# Replacements in a minibinder for MAD2L1-binding protein

One isoleucine, on a helix of the MAD2L1-binding protein from sea urchins (Euechinoidea), touches four residues of our starting minibinder. Around it lie tyrosines and arginines, and farther off a proline-rich loop and a tryptophan. Every structure and binding effect here is a computed estimate, and none is a measurement.

Target: MATKGDTGSTCNISLNGFVTQTIKSRIVTEILKYLLYHREQIPLPFDQLYFQYERPEVQSNDNKHTLFKKRMTQLLKESQDLFVNIDSLFQDTDVSHIIVLLGSTVISPKEVYHIRFLNNEQTAQTLSVKHCVRSVARSLITSSPLGDSPLPPLTNMVITAHAPRSCNPTWFKPKANFKVPKMGRHCNIDISCGMMHSRVSSEEHIWMQTPSGIKGLKDTVSPKAASDLWCS

Starting binder: PDLLAFLLSPEMRERLIPPSPYLRALFEGDDDDDDDFVFDYSSLSEEERRAFVRLFRRELRFYLGDDSGIREAYREFLRRQ

This is the structural model for those sequences.
């Protein structure tokens, strides 16, 4: 037996400066947007797709892509709810570990992404949101830790967070029996940065999960159909 | 190298209405809203160049339909020489 099923890869991202909880949540949501695009769950980068479809004054009555539009609208709404609630979670507590599960089920994911913020020796420099987001994006694009892997089939994206029990989530659902899956291909995304009070809390941490998964668009997207919407 | 020259040509660049944030992230800084955005391809490492080609081709595929559209544009670029 030469190898395990875990081919594990690690993307190490060093931010040379101090990050706030707001920057941490922004980094997490930008990683999620990257994964949706990189794993071809959406045909355009998320923000371009959102601009195209969520403008209230632009409502297409074109019938030729009704199923695509319906799935697109649902994905964008669910993703936005997720991003807002990740932001709230980081504002309320010190999240120790985010796991992104891509696959048909949470029990048997195909891909598992681990996002951790690791305290490094603090510098005096405070970093901007734009700098951090761009640095993370550049590192992920360049290292592409699963870039040579086969594309997953139609998947759901489910997120779990490990955070102190004292947080009182209303949107995330506590998952007392959650165990990190060992199956699937695992990728670690480790972000080294300076943190304000970044001493590991002695408080017990629990796992909590998004109430539903975000279903990708891969099996319903035609490049021609998506191109028509973009050009019109 | 010919494929790369094609992908960096003004014709291909103009077909991307805005460059994506991922393409922009490979080249630089916070102030890149200039209409004359220029890729400094020579500053990229080998791995970054491969990432650039993959991302740019994927975005062009979306605009041009499938790879056959990109291939036809490439043939036309070569004819112009």
């Amino acid at each position: 037996m030469a190898t395990k099923g875990d081919t594990g890869s690690t993307c190490n991202i060093s931010l040379n400066g101090f990050v706030t909880q707001t920057i941490k949540s922004r980094i997490v949501t930008e990683i999620l947007k990257y994964l949706l695009y990189h794993r071809e769950q959406i045909p355009l980068p998320f923000d371009q797709l959102y601009f195209q479809y969520e403008r209230p004054e632009v409502q297409s009555n074109d019938n030729k892509h009704t199923l695509f539009k319906k799935r697109m609208t649902q994905l964008l709404k669910e993703s936005q709810d997720l991003f807002v609630n990740i932001d709230s979670l980081f504002q309320d507590t010190d999240v120790s570990h985010i796991i992104v599960l891509l696959g048909s089920t949470v029990i048997s994911p195909k891909e598992v992404y681990h996002i951790r913020f690791l305290n490094n020796e603090q510098t005096a420099q405070t970093l901007s949101v734009k700098h951090c987001v761009r640095s993370v994006a550049r590192s992920l694009i360049t290292s592409s830790p699963l870039g040579d892997s086969p594309l997953p089939p139609l998947t759901n994206m489910v997120i779990t967070a490990h955070a102190p029990r004292s947080c009182n989530p209303t949107w995330f659902k506590p998952k007392a029996n959650f165990k990190v899956p060992k199956m699937g291909r695992h990728c670690n995304i480790d972000i080294s940065c300076g943190m304000m009070h970044s001493r590991v809390s002695s408080e017990e941490h629990i796992w909590m999960q998004t109430p539903s998964g975000i279903k990708g668009l891969k099996d319903t997207v035609s490049p021609k159909a998506a191109s028509d919407l973009w050009c019109s | 190298p010919d494929l790369l020259a094609f992908l960096l040509s003004p014709e291909m660049r103009e077909r991307l209405i805005p460059p994506s944030p991922y393409l922009r992230a490979l080249f630089e800084g916070d102030d890149d809203d200039d209409d004359d955005f220029v890729f400094d391809y020579s500053s990229l490492s080998e791995e970054e160049r491969r990432a650039f080609v993959r991302l740019f081709r994927r975005e062009l595929r979306f605009y041009l339909g499938d790879d056959s559209g990109i291939r036809e544009a490439y043939r036309e670029f070569l004819r112009r020489q």

Each design is built on the current lead, initially this 81-residue binder, and compared with it.

## Design 1: G65D/R71Y

Binder Gly65, in helix 4, grazes target Pro223 and Lys224, while binder Arg71, in helix 5, has no lasting contact. In silico, affinity improves with G65D/R71Y, and this design becomes the lead. Neither new side chain holds the target steadily, so the contacts do not explain the gain.

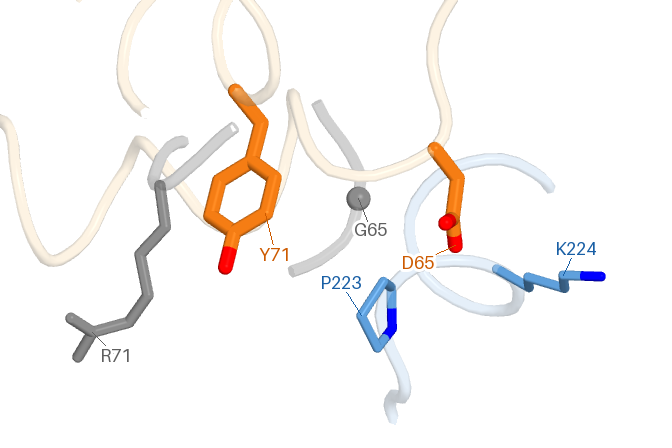
G65D/R71Y near target Pro223 and Lys224, with the old binder overlaid on the new pose, old side chains gray, new ones orange and target residues blue. These views use one predicted model apiece and draw its polar contacts as dashes; the text follows the consensus of the predictions, so the two can differ.

## Design 2: L26D/R54L

The backbone of binder Leu26, in helix 3, hydrogen-bonds to target Arg138. Binder Arg54, in helix 4, forms a salt bridge with target Asp148 and a hydrogen bond to the backbone of target Ile141. The L26D/R54L variant is predicted to bind worse and is dropped. No reliable pose emerges. Leucine cannot make arginine's polar bonds, but either replacement could be responsible.

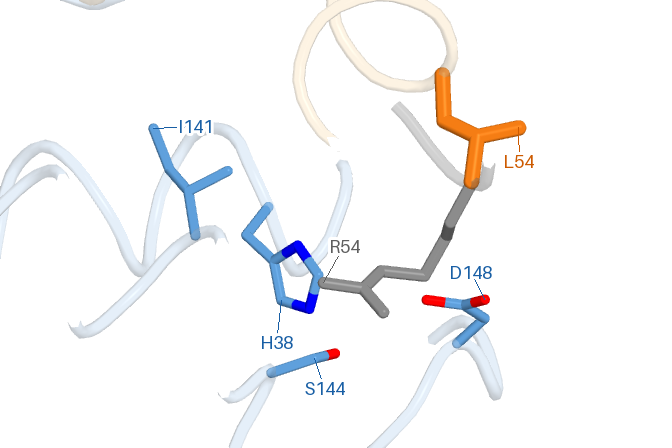
R54L beside target His38, Ile141, Ser144 and Asp148.

## Design 3: R54M/E59R

Binder Arg54 engages target Asp148 and Ile141 as before, and its helix neighbor Glu59 hydrogen-bonds to target Tyr37. Carrying R54M/E59R, the binder is modelled as far weaker than the current lead, which stays. The pose is again uncertain. Both designs that remove Arg54 suffer, suggesting that its charge matters, though neither isolates it.

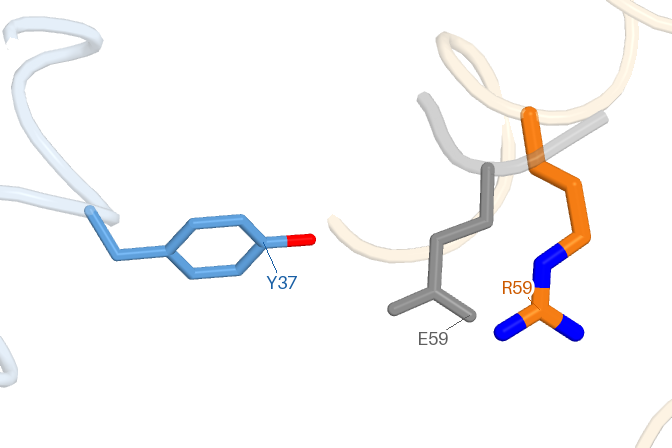
E59R near target Tyr37, with the variant overlaid on the earlier pose.

## Design 4: F62Y

Binder Phe62, in helix 4, rests against target Leu44 and Trp230. F62Y is expected to leave the complex about as strong, so it is not adopted. Tyrosine retains the tryptophan contact but loses the leucine. Keeping an aromatic ring may be enough here.

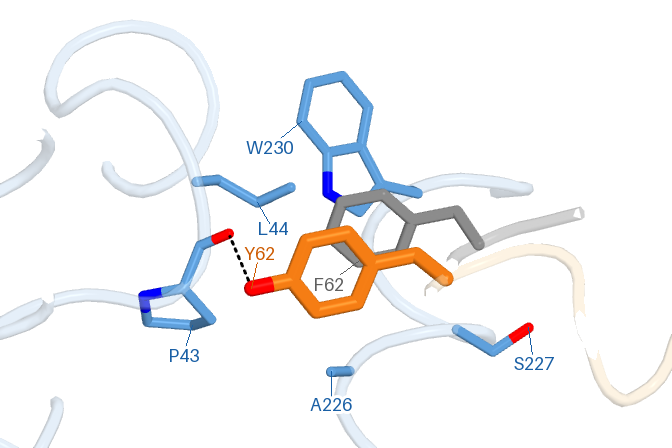
F62Y among target Pro43, Leu44, Ala226 and Trp230.

## Design 5: P21I

Binder Pro21, in helix 3, lies against target Pro45. After P21I, the binder is predicted to bind more loosely, and proline stays. The variant cannot be placed with confidence. Proline's compact ring restricts the backbone, and branched isoleucine may reproduce neither that restraint nor the fit.

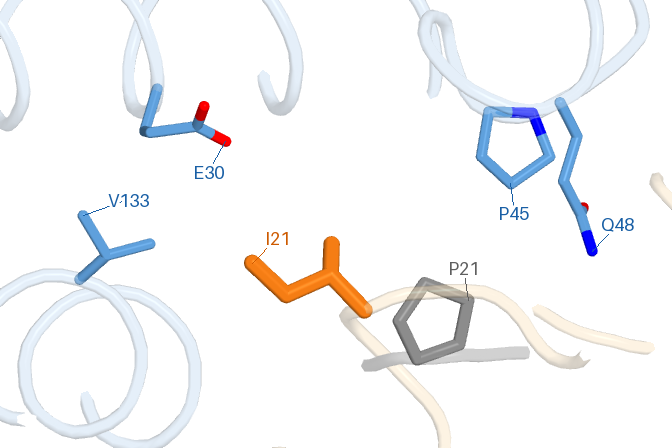
P21I near target Glu30, Pro45, Gln48 and Val133.

## Design 6: Y22W

Binder Tyr22, in helix 3, nestles among target Tyr34, Tyr37, Pro45 and Ile141. Computed affinity falls sharply with Y22W, which is discarded. There is no trustworthy pose to inspect, but tryptophan's double ring may be too bulky for so enclosed a position.

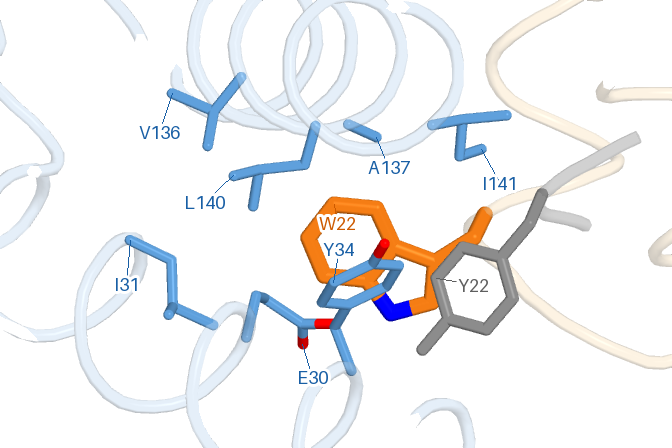
Y22W among target Glu30, Tyr34, Ala137 and Ile141.

## Design 7: S20N

Binder Ser20, in the loop before helix 3, only brushes target Pro45. The S20N variant is predicted to bind better and takes the lead. Asparagine now packs against that proline, and binder Pro19 meets target Gln48, although binder Glu59 loses its bond to target Tyr37. The longer side chain plausibly seats the loop more snugly.

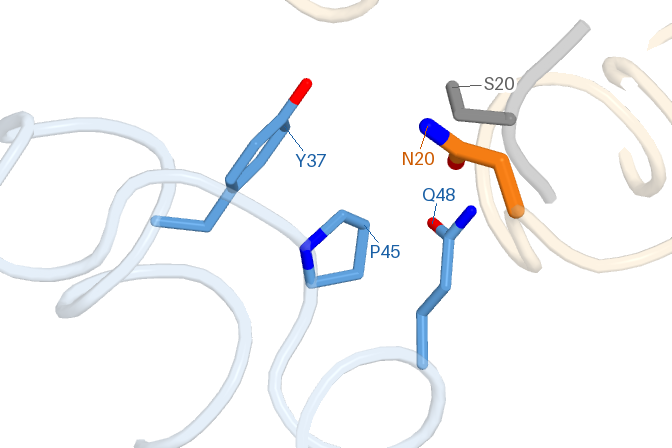
S20N beside target Tyr37, Pro45 and Gln48.

## Design 8: D30E

Binder Asp30, in a loop, lightly touches target His131 and Arg134. Carrying D30E, the binder is computed to be about equal in strength, so the lead stands. The new residue's backbone hydrogen-bonds to the histidine, while binder Glu28 loses a salt bridge to the arginine. These changes may cancel.

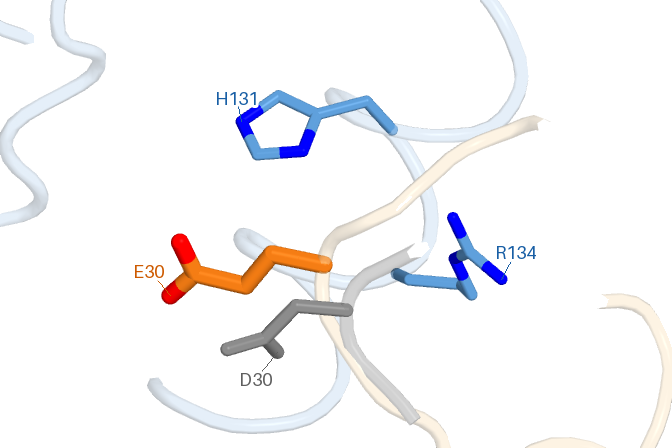
D30E near target His131 and Arg134.

## Design 9: L3P/F62Y

Binder Leu3, in helix 1, leans on target Leu229 and Trp230. Binder Phe62 now touches target Pro43, Leu44, Phe68 and Val221. L3P/F62Y is expected to strengthen the complex, and both replacements are kept. Binder Pro3 makes no steady contact, and Tyr62 retains only target Pro43 and Leu44, leaving the gain unexplained. F62Y alone was neutral, but in an earlier lead, so we cannot simply credit L3P.

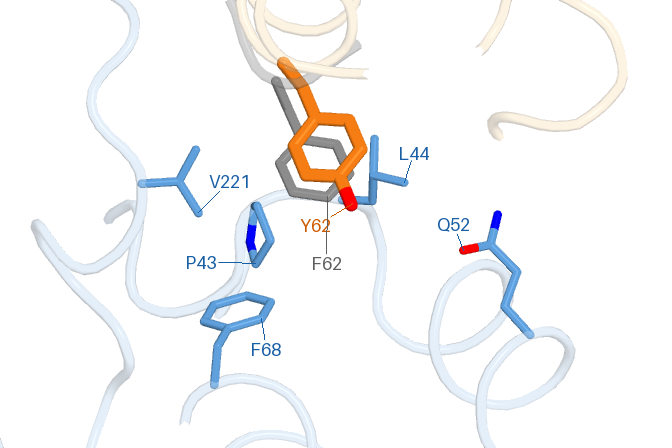
F62Y near target Pro43, Leu44, Phe68 and Val221.

## Design 10: D2S/L8N

Neither binder Asp2, in the opening loop, nor Leu8, in helix 1, touches the target consistently. After D2S/L8N, modelled binding is looser, and the pair is rejected. The new residues make no steady contact either, while binder Asn20 trades packing on target Pro45 for a hydrogen bond to target Tyr37. The effect may be indirect, perhaps through the binder's fold.

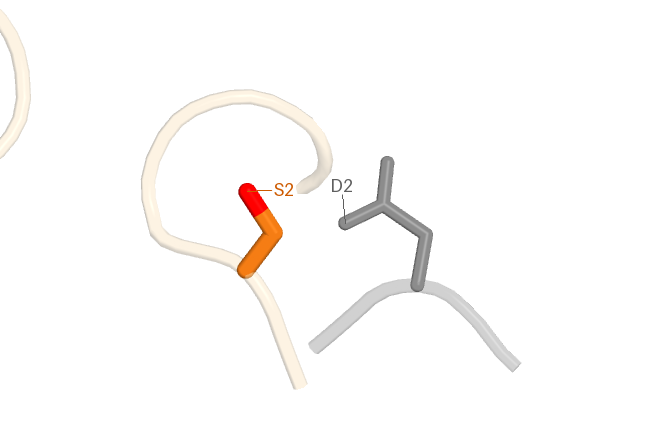
D2S, with the old binder overlaid on the new pose and no target residue close enough to draw.

## Design 11: P1L/A25I/E59Q

Binder Pro1 has no stable contact. The backbone of binder Ala25, in helix 3, hydrogen-bonds to target Arg138, and binder Glu59 skims target Leu44 and Gln48. In silico, P1L/A25I/E59Q improves affinity, giving a new lead.

Binder Ile25 keeps the backbone bond and adds packing against target Arg134 and Arg138, whose long aliphatic stems suit a hydrophobic partner. Binder Gln59 hydrogen-bonds to target Gln48, and binder Asn20 to target Tyr37, while the new Leu1 stays free. No single replacement can take the credit.

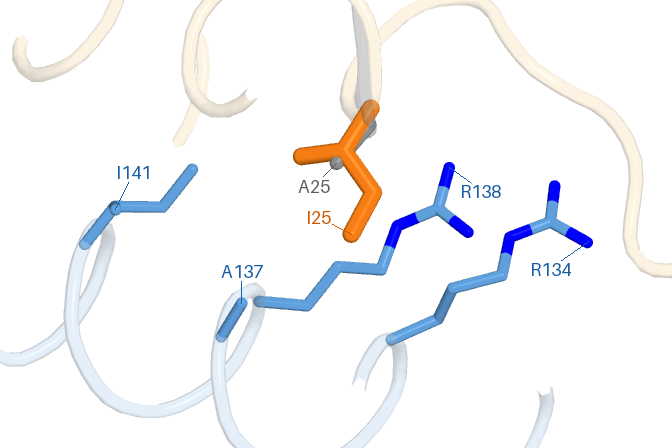
A25I beside target Arg134, Ala137, Arg138 and Ile141.

## Design 12: L1D/P21I

Binder Leu1 has no regular partner, and Pro21 sits against target Pro45. The L1D/P21I variant is predicted to bind far worse and is set aside. Binder Asp1 remains free, but Ile21 packs on target Val133 instead of Pro45. Its neighbors Asn20 and Tyr22 lose hydrogen bonds to target Tyr37 and the Tyr34 backbone, suggesting that the segment has shifted.

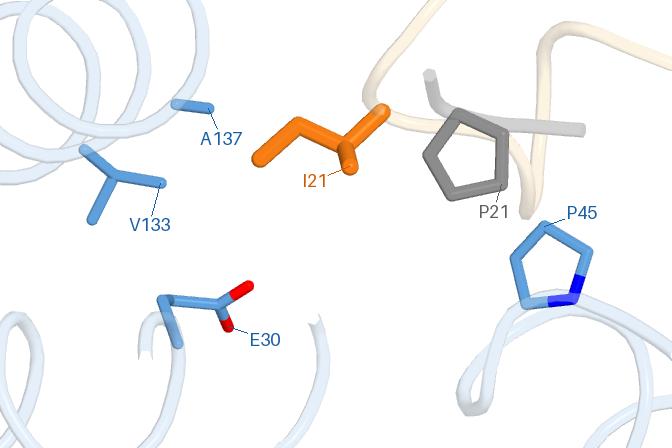
P21I near target Glu30, Pro45, Val133 and Ala137.

## Design 13: P21I

Binder Pro21, the partner of target Pro45, is now replaced alone in the current lead. Carrying P21I, the binder is expected to be much weaker, so the lead holds. Isoleucine merely grazes target Val133 and Ala137. The same two hydrogen bonds vanish, as does the one from binder Ile25 to target Arg138. P21I thus suffices for a large predicted loss, and proline appears to position its neighbors.

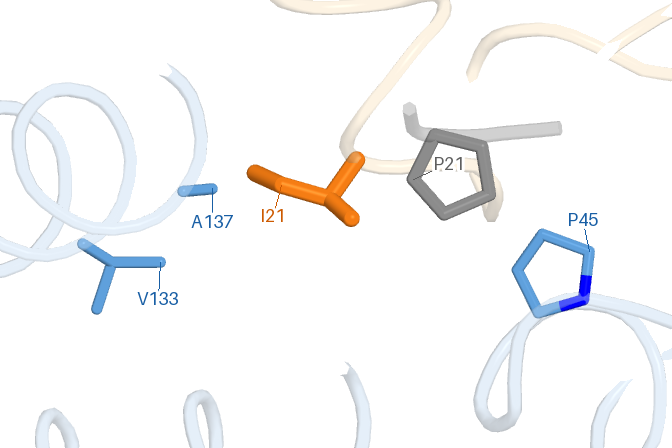
P21I with target Pro45, Val133 and Ala137.

## Design 14: D30E

Binder Asp30 here makes glancing contact with target Arg134 and Arg138. D30E is expected to leave binding essentially unchanged and is not taken up. Glutamate only brushes the first arginine. Either acid seems acceptable at this loosely engaged position.

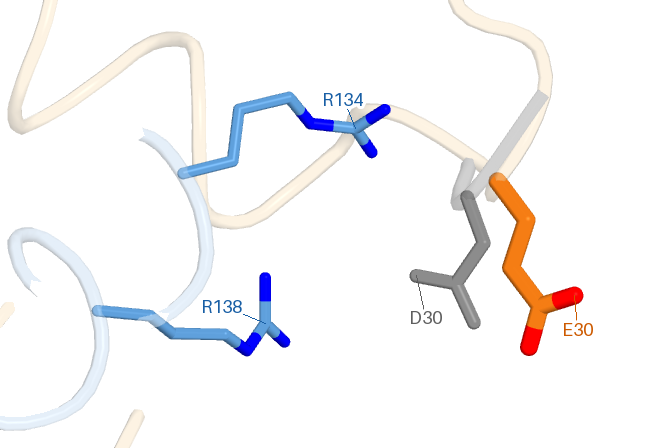
D30E near target Arg134 and Arg138.

## Design 15: D66Q

Binder Asp66, in helix 4, has no persistent contact. After D66Q, the binder is predicted to bind more tightly and becomes the lead. Glutamine itself just reaches target Val221. However, binder Leu1, Arg61 and Leu64 gain packing on target Leu229, Trp230 and Ala226, respectively, as Arg61 leaves target Glu40 and Val221. Removing a charge may let this region settle against the hydrophobic patch.

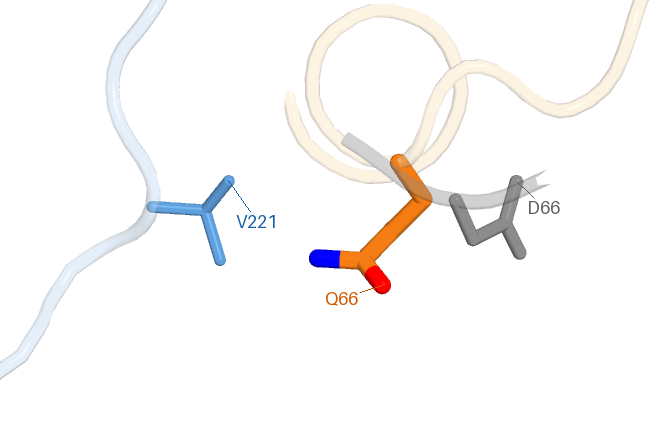
D66Q beside target Val221.

## Design 16: G69E

Binder Gly69, in a loop, makes no lasting target contact. In silico, the G69E variant's affinity is on par with the current lead, which is retained. Glutamate finds no partner either. The three packing contacts just gained disappear and binder Arg61 returns to target Val221, so they are at best a partial explanation for the effect of D66Q.

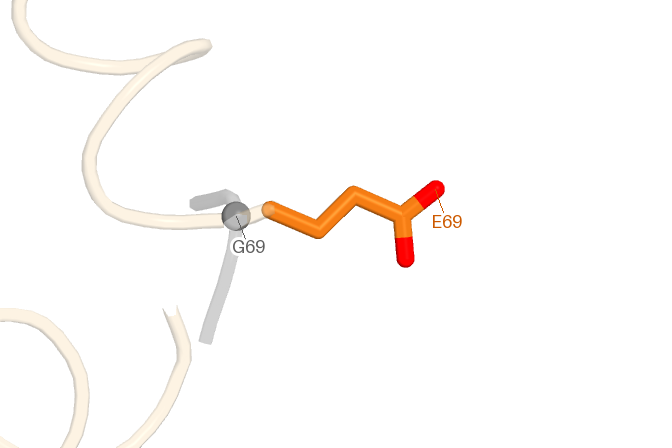
G69E, with no target residue close enough to draw.

## The final design

Design 15 is the best overall, carrying P1L/L3P/S20N/A25I/E59Q/F62Y/G65D/D66Q/R71Y. Its interface is modelled confidently, and it is predicted to bind far better than the start.

Final binder: LDPLAFLLSPEMRERLIPPNPYLRILFEGDDDDDDDFVFDYSSLSEEERRAFVRLFRRQLRYYLDQDSGIYEAYREFLRRQ

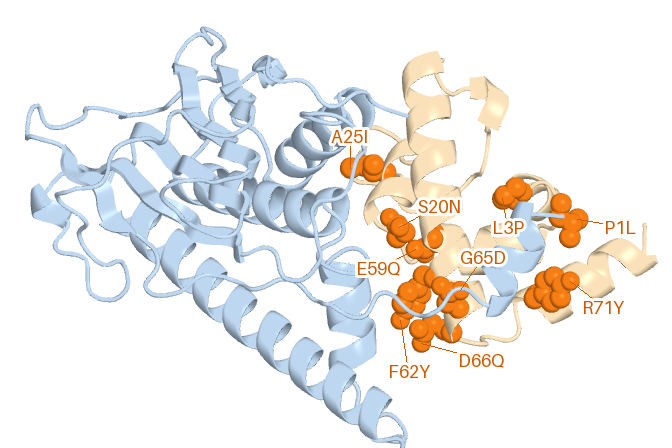
The final complex, with the target pale blue, the binder pale orange and the side chains that differ from the start as orange spheres.

## What this target wants

The predictions most clearly favor binder Asn20, Pro21 and Tyr22: a small amide reaching target Tyr37 and Pro45, a rigid ring against that proline, and a single aromatic ring among target Tyr34, Tyr37 and Ile141.

With less direct support, they favor hydrophobic Ile25 against target Arg134 and Arg138, positive Arg54 opposite target Asp148, and neutral, polar Gln59 facing target Gln48. Binder Ala51 and Leu55 cover target Ile141, Glu48 pairs with target Arg138, and Arg58 bonds to the target backbone, though these positions are untested. Binder position 62 accepts phenylalanine or tyrosine near target Leu44, and position 66 prefers glutamine to aspartate.

The models argue against isoleucine at binder position 21 and tryptophan at 22, and more tentatively against removing Arg54 or combining D2S with L8N. D30E and G69E bring no predicted benefit.